# Mutating a helical minibinder against 3-dehydroquinate dehydratase

The starting design is a 73-residue minibinder that lays two helices against bacterial 3-dehydroquinate dehydratase.

Target sequence: MNILVINGPNLNMLGRRDSQHYGSLTLNAIEDLLRKKARELGAGAEQITLQFFQSNHEGALIDFIQKESFRAQGILINPGALTHYSYALRDALADAGVPVVEAHLSDIAQREPFRRISVIADIVTERVIGLKERSYIVGLEKLIARLRDIPA

Starting binder sequence: SLMAEFRELRRYRNRLWKKIFARRERHEAMPASEEDRERYEREQREDSAEFKEISAELDRMRAELIPEVDAAQ

In silico complex, binder last:
């Protein structure tokens, strides 16, 4: 079971920014937590492989999704600010044709008004917001639970 | 192309999957009359059968596409 774990602009700066909103962990530390969680979720079941990608470039994120979605079963994504305005990213995620979970470190609904809008909300399966690094962990749990919930 | 057909069918299956899940969530949150339960069970069964058929077709298309994708790498 192959999961794409995608991070949008500025998320390479985690651990160097406002810890009140984003927590104190680096992106690499979050990836290590996700690898541990994937091993736990795969124990006694189908193995879970995570493929990580981060870019500050919208086009690179789109290219990665288009290239890697053929083999992927699901996507866990924190699109950063692209969440609020990137219809191009929305189309790429929809065209991937797999379940998508949207994760955010901060509670975007309690920040600037523009952060309340997600242009991808209608195409994702679940949203996990405002749990800092745990948004990724909970997001992975929800994604795997959905992928294992095969319609009978 | 076969890849274009695969991507379109996969998008359709993903929408169907989301529909099945959302219907179950609504049903569990708000159990209703026997008539509503019978409609729910029928709709879930019909859509789940379609999901299985589409999944089998996607598996066949994927098996044909893997050699082409691997050769393009």
């Amino acid at each position: 079971m192959n999961i794409l774990v995608i991070n949008g602009p500025n998320l390479n700066m985690l651990g160097r920014r406002d810890s009140q909103h984003y927590g104190s962990l680096t992106l690499n530390a979050i990836e290590d937590l996700l690898r541990k969680k994937a091993r736990e979720l795969g124990a006694g079941a189908e193995q879970i492989t995570l493929q990580f990608f981060q870019s500050n470039h919208e086009g690179a994120l789109i290219d990665f999704i288009q290239k890697e979605s053929f083999r992927a079963q699901g996507i866990l994504i924190n699109p950063g600010a692209l969440t609020h305005y990137s219809y191009a990213l929305r189309d790429a995620l929809a065209d991937a044709g797999v379940p998508v979970v949207e994760a955010h470190l901060s509670d975007i609904a309690q920040r600037e008004p523009f952060r309340r809008i997600s242009v991808i909300a209608d195409i994702v399966t679940e949203r996990v917001i405002g749990l800092k690094e745990r948004s990724y962990i909970v997001g992975l749990e929800k994604l795997i639970a959905r992928l294992r919930d095969i319609p009978a | 192309s076969l890849m274009a057909e695969f991507r379109e069918l996969r998008r359709y299956r993903n929408r169907l999957w989301k529909k099945i899940f959302a219907r179950r969530e609504r049903h569990e949150a708000m159990p209703a009359s026997e008539e509503d339960r019978e409609r729910y069970e029928r709709e879930q069964r019909e859509d789940s059968a379609e999901f299985k058929e589409i999944s089998a077709e996607l598996d066949r298309m994927r098996a044909e596409l893997i050699p082409e994708v691997d050769a393009a790498q």

At one end of the interface, binder M3 and F6 (helix 1) and R62, L65, I66 and V69 (helix 2) surround target F70. In the middle, binder R10 hydrogen-bonds to the backbone of target S69 and A72, while binder N14 lies along the target's G97–P99 loop. At the other end, binder W17, I20, F21, R24 and F51 meet the target's C-terminal stretch, R146–A152.

All structures and binding outcomes here are predictions from a modeled interface, not measurements. Each candidate is built from and compared with the template, the best design so far. Mutations always refer to the binder.

## 1. F21->M + E25->D + L65->R + I66->M

Predicted affinity is much lower, and the template stands. No reliable binding mode emerges, so the new contacts are unknown. F21 had rested against target R146, and E25 near the like-charged target E126. L65 and I66 both touched target F70, and adding a charge to that greasy cluster may be costly.

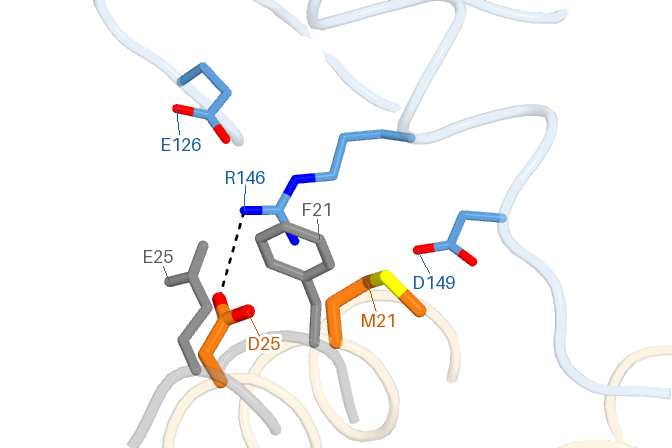
F21->M and E25->D near target E126, R146 and D149, with old side chains gray, new ones orange and target residues blue. Throughout, dashed lines are the polar contacts of just the one model drawn; some don't hold up in repeat predictions, and the text doesn't count them.

## 2. N14->M + F21->M + R62->F + L65->M

This candidate is less likely to bind, by the model, and is set aside. M14 still touches target V98 and P99 but cannot make asparagine's hydrogen bond to the V98 backbone. F62 likewise gives up a backbone bond to target F70, though it contacts F70 and R71. M21 shifts from target R146 to D149, and M65 leaves the interface. The lost hydrogen bonds plausibly contribute.

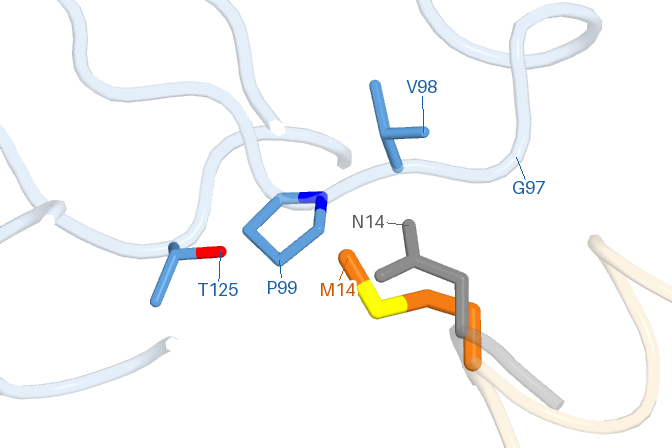
N14->M beside target G97, V98, P99 and T125.

## 3. W17->Q + F51->Y

The pair lowers predicted affinity and is not kept. W17 spanned target P99, L147, I150 and P151, whereas the smaller Q17 touches R146 and hydrogen-bonds to its backbone. Y51 moves from target P151 to I150, and the salt bridge from binder R11 to target D95 disappears. The new polar contact may not repay the lost nonpolar surface.

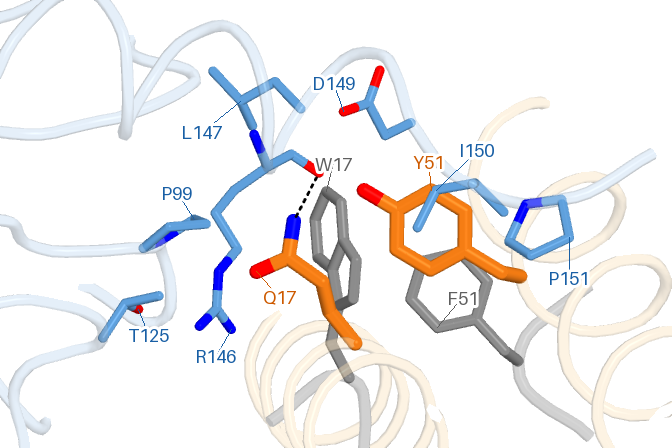
W17->Q and F51->Y with target P99, R146, L147, I150 and P151.

## 4. R24->L + F51->M + R62->L + L65->M

The model finds binding far less likely and cannot place the candidate with confidence, so the template is unchanged. Leucine can supply neither R24's salt bridge to target D149 nor R62's hydrogen bond to the target F70 backbone. Both ends of the interface change at once, leaving the cause unresolved.

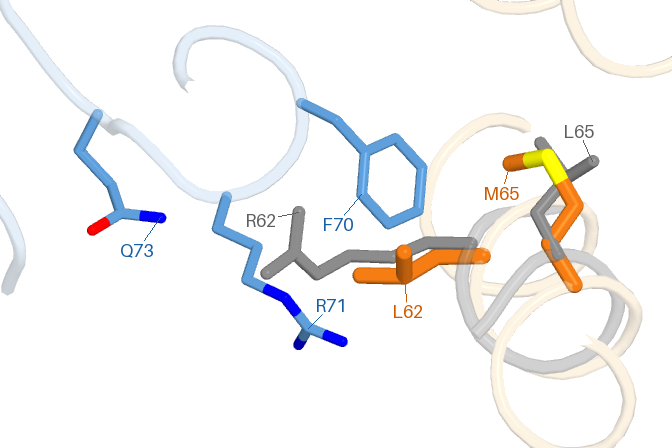
R62->L and L65->M, laid onto the template's pose, near target F70, R71 and Q73.

## 5. F6->L + N14->I

Predicted affinity falls sharply, with no dependable pose, and both mutations are dropped. L6 removes an aromatic partner of target F70. I14 replaces a hydrogen-bond donor to target V98 with a β-branched side chain, which may fit that loop poorly.

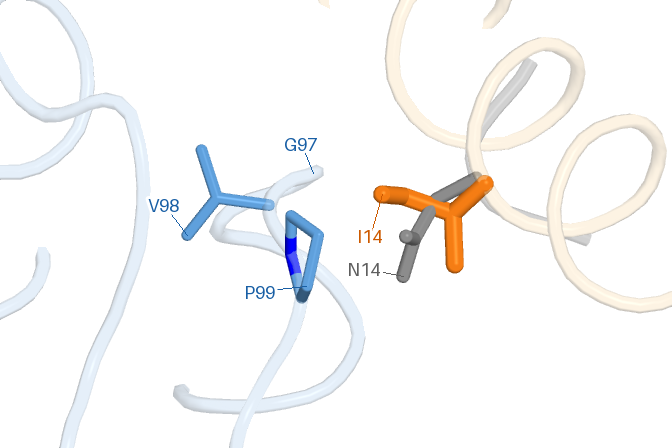
N14->I beside target G97, V98 and P99.

## 6. R10->L + K52->D

Binding is much less likely, by the model, and the template is retained. L10 still touches target G97 but loses arginine's hydrogen bonds to the S69 and A72 backbone. D52 no longer reaches target A152. The binder shifts, breaking its R11 salt bridge to target D95, which suggests that R10 helps hold it in position.

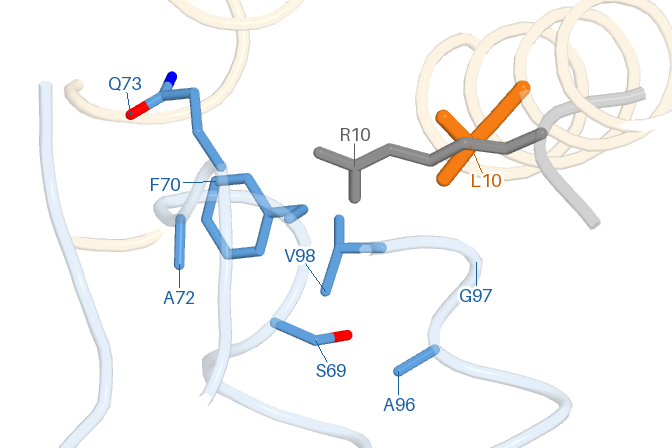
R10->L among target S69, F70, A72, A96 and G97.

## 7. N14->F + I20->L + F51->Y + I54->L

Predicted affinity is higher, and this candidate becomes the template. F14 covers target G97, V98 and P99 without asparagine's hydrogen bond; a flat ring may suit a surface shaped by glycine and proline. L20 keeps the contact with target P151, Y51 moves to I150, and position 54 stays outside the interface. Binder F21 and R24 also gain contact with P151.

The R11 salt bridge to target D95 is lost, so it appears dispensable. No single mutation can be credited with the gain.

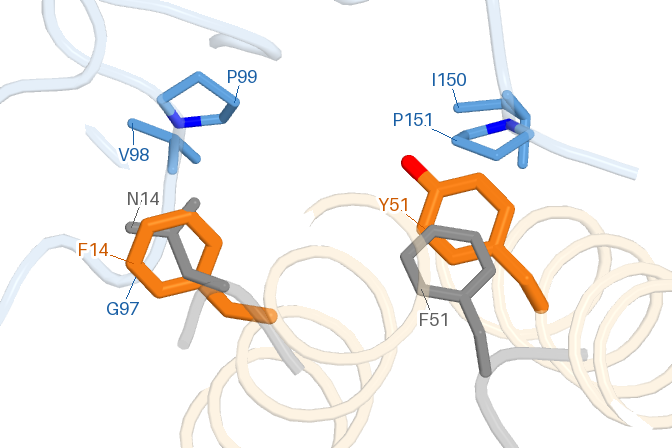
N14->F and F51->Y with target G97, V98, P99, I150 and P151.

## 8. M3->L + F6->L + R7->K + F14->L

The result is a much lower predicted affinity, and the template holds. L3 loses target F70, although L6 retains it, and K7 lacks arginine's hydrogen bond to the target Q66 backbone. L14 touches the same loop residues as F14, perhaps less fully. New salt bridges to target D95 and R146 do not compensate.

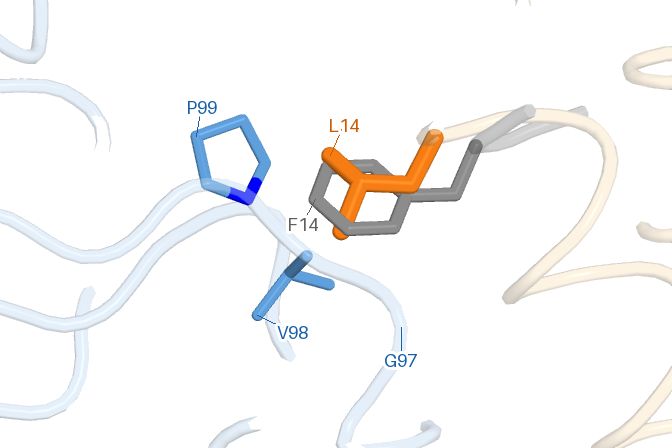
F14->L against target G97, V98 and P99.

## 9. R13->N + W17->H

By the model, this candidate is more likely to bind, and it takes over as the template. Position 13 has no stable target contact before or after. W17 had been lying against target P99 and T125; H17 instead contacts R146 and hydrogen-bonds to its backbone. Binder F21 now reaches target I150, and binder S48 reaches A152.

Histidine's compact polar ring may let this end settle closer. However, Q17 made the same contacts in candidate 3 with lower predicted affinity, so the hydrogen bond alone is not a sufficient explanation.

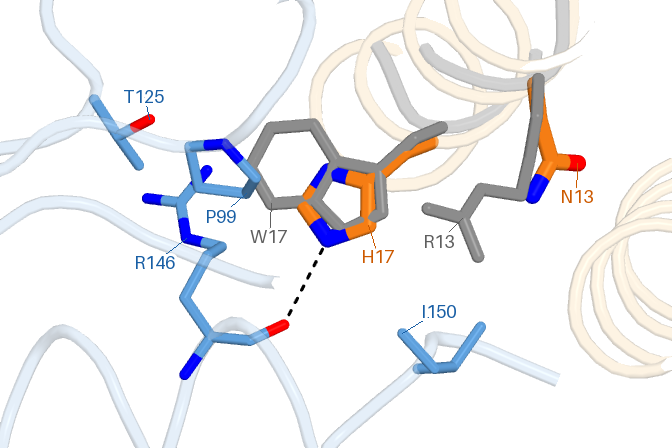
W17->H and R13->N, with target P99, T125, R146 and I150.

## 10. F14->I + R62->Q

Predicted affinity is lower, so neither mutation carries forward. I14 still meets target G97–P99. Q62 hydrogen-bonds to target Q73 and the backbone of F70 and R71, but lacks arginine's packing against the latter two. The added polar contacts may be worth less than the surface covered by the larger side chains.

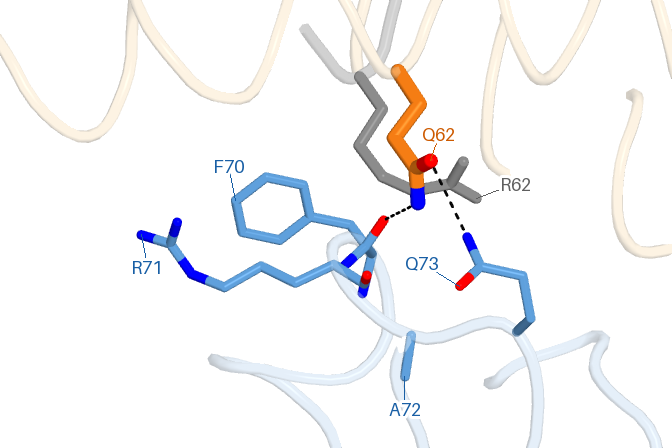
R62->Q beside target F70, R71, A72 and Q73.

## 11. L65->F + I66->W

This pair makes binding far less likely, by the model, and is discarded. W66 stays on target F70, but F65 loses it, and the salt bridge from binder D70 to target R71 breaks. The larger rings probably crowd a pocket already filled by aliphatic side chains.

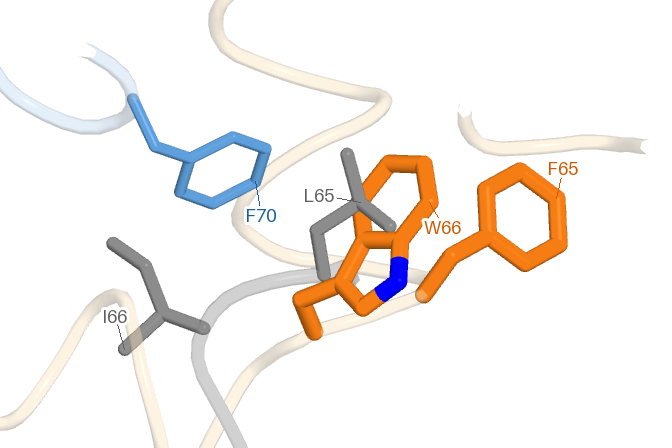
I66->W and L65->F around target F70, with the template laid onto the new pose.

## 12. R7->K + L20->M + R62->M + I66->L

A large drop in predicted affinity leaves the template in place. M20 and L66 preserve their contacts with target P151 and F70, respectively, and K7 loses only a marginal touch on Q66. M62 keeps its packing but cannot hydrogen-bond to the F70 backbone. Binder H17 also switches its backbone partner from target R146 to D149. These modest changes only partly explain so large a drop.

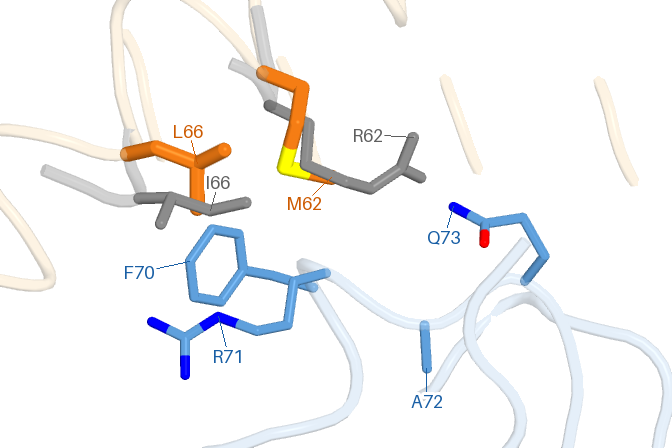
R62->M and I66->L near target F70, R71, A72 and Q73.

## 13. H17->W + L65->V

Predicted affinity is far lower, and the template remains. Restored W17 touches target P99, T125 and R146 but lacks histidine's backbone hydrogen bond. The shorter V65 still contacts target F70. This fits a preference for histidine in this template, although valine may share the cost.

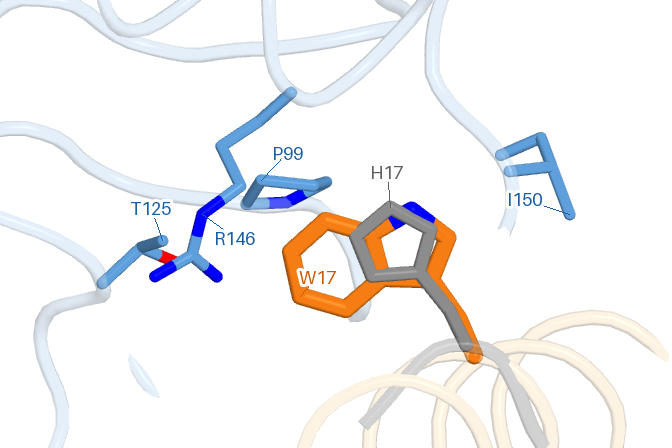
H17->W with target P99, T125, R146 and I150.

## 14. M3->S + F21->V

The candidate is much less likely to bind, by the model, and is not adopted. S3 loses target F70. F21 had bridged target R146, I150 and P151, whereas V21 only grazes R146 and D149. Binder H17 again trades R146 for D149. Shrinking both side chains probably leaves gaps at both ends.

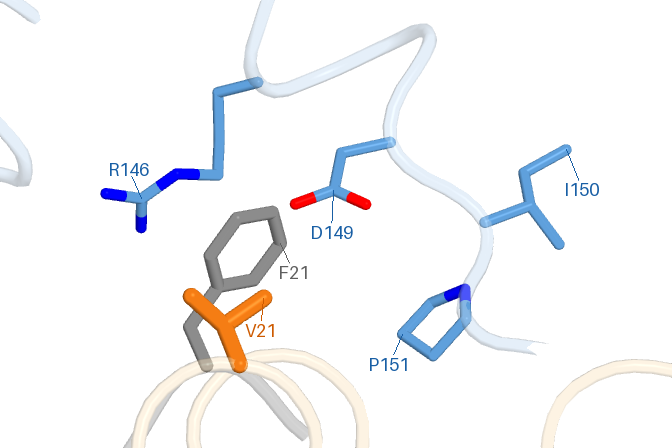
F21->V near target R146, D149, I150 and P151.

## 15. R10->F + F14->M + Y51->H + D70->N

Predicted affinity drops steeply and no trustworthy pose is found, so the template is kept. F10 cannot reproduce arginine's hydrogen bonds to target S69 and A96, and neutral N70 cannot form the salt bridge to target R71. The side chains facing target G97–P99 and I150 also change, so the effects cannot be separated.

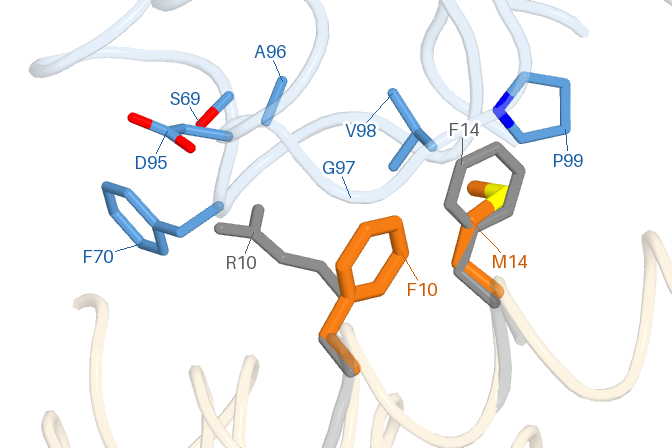
R10->F and F14->M, laid onto the template's pose, near target S69, A96 and G97–P99.

## 16. F14->L + E38->R + Q44->E + I66->T

The model rates binding as far less likely, and the template is unchanged. L14 still lies on target G97–P99, but the smaller, polar T66 only brushes F70 and R71. R38 stays away from the target. E44 moves from target A152 to P151, which binder L20, F21 and R24 no longer pack against. Poorer nonpolar coverage seems to outweigh a new salt bridge from binder E25 to target R146.

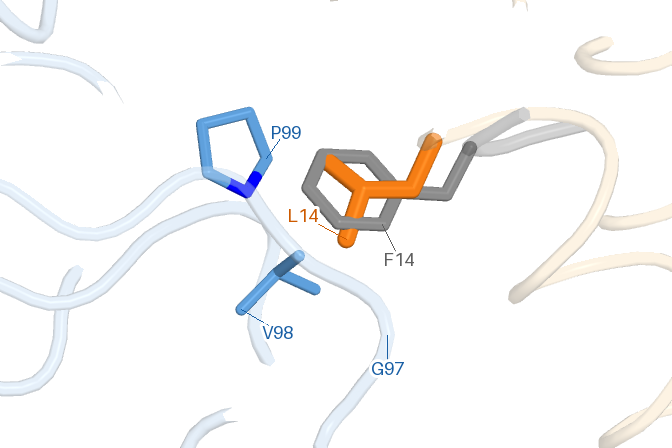
F14->L over target G97, V98 and P99.

## 17. M3->A + F6->P + R24->E + D59->N

Predicted affinity is much lower, the binding mode is uncertain, and the candidate is dropped. A3 and P6 remove bulk beside target F70, and proline probably disrupts helix 1. E24 replaces an arginine that lay against target P151 and could repel nearby D149. D59 had only fleeting contact with target Q73.

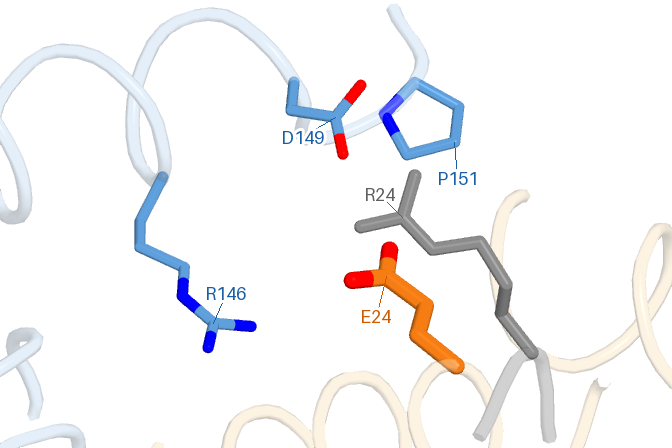
R24->E near target R146, D149 and P151.

## The resulting design and the target's preferences

The best design is candidate 9, carrying R13->N + N14->F + W17->H + I20->L + F51->Y + I54->L. Its predicted affinity is much higher than that of the starting design, and its interface is modeled with confidence.

Final binder sequence: SLMAEFRELRRYNFRLHKKLFARRERHEAMPASEEDRERYEREQREDSAEYKELSAELDRMRAELIPEVDAAQ

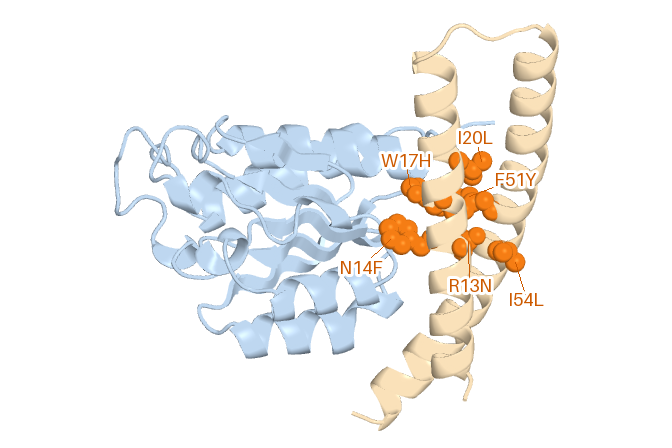
The final complex, with the target pale blue, the binder pale orange and side chains that differ from the start as orange spheres.

Because mutations were tested in groups, the preferences at individual positions are inferences. Around target F70, the predictions favor a close-fitting nonpolar pocket of binder M3, F6, L65, I66 and V69, edged by the salt bridge from binder D70 to target R71. They favor arginine at binder positions 10 and 62, where a long side chain can both pack and hydrogen-bond to the target backbone.

Over target G97–P99, the favored residue is aromatic F14. Along target R146–A152, the predictions favor a compact hydrogen-bonding ring at position 17, an aromatic at 21, and L20, R24 and Y51 covering target I150 and P151.

They disfavor shrinking, enlarging or charging the pocket around target F70, replacing R10 or R62, and putting aliphatic side chains at position 14 or 21. Extra salt bridges and hydrogen bonds do not appear to make up for lost packing.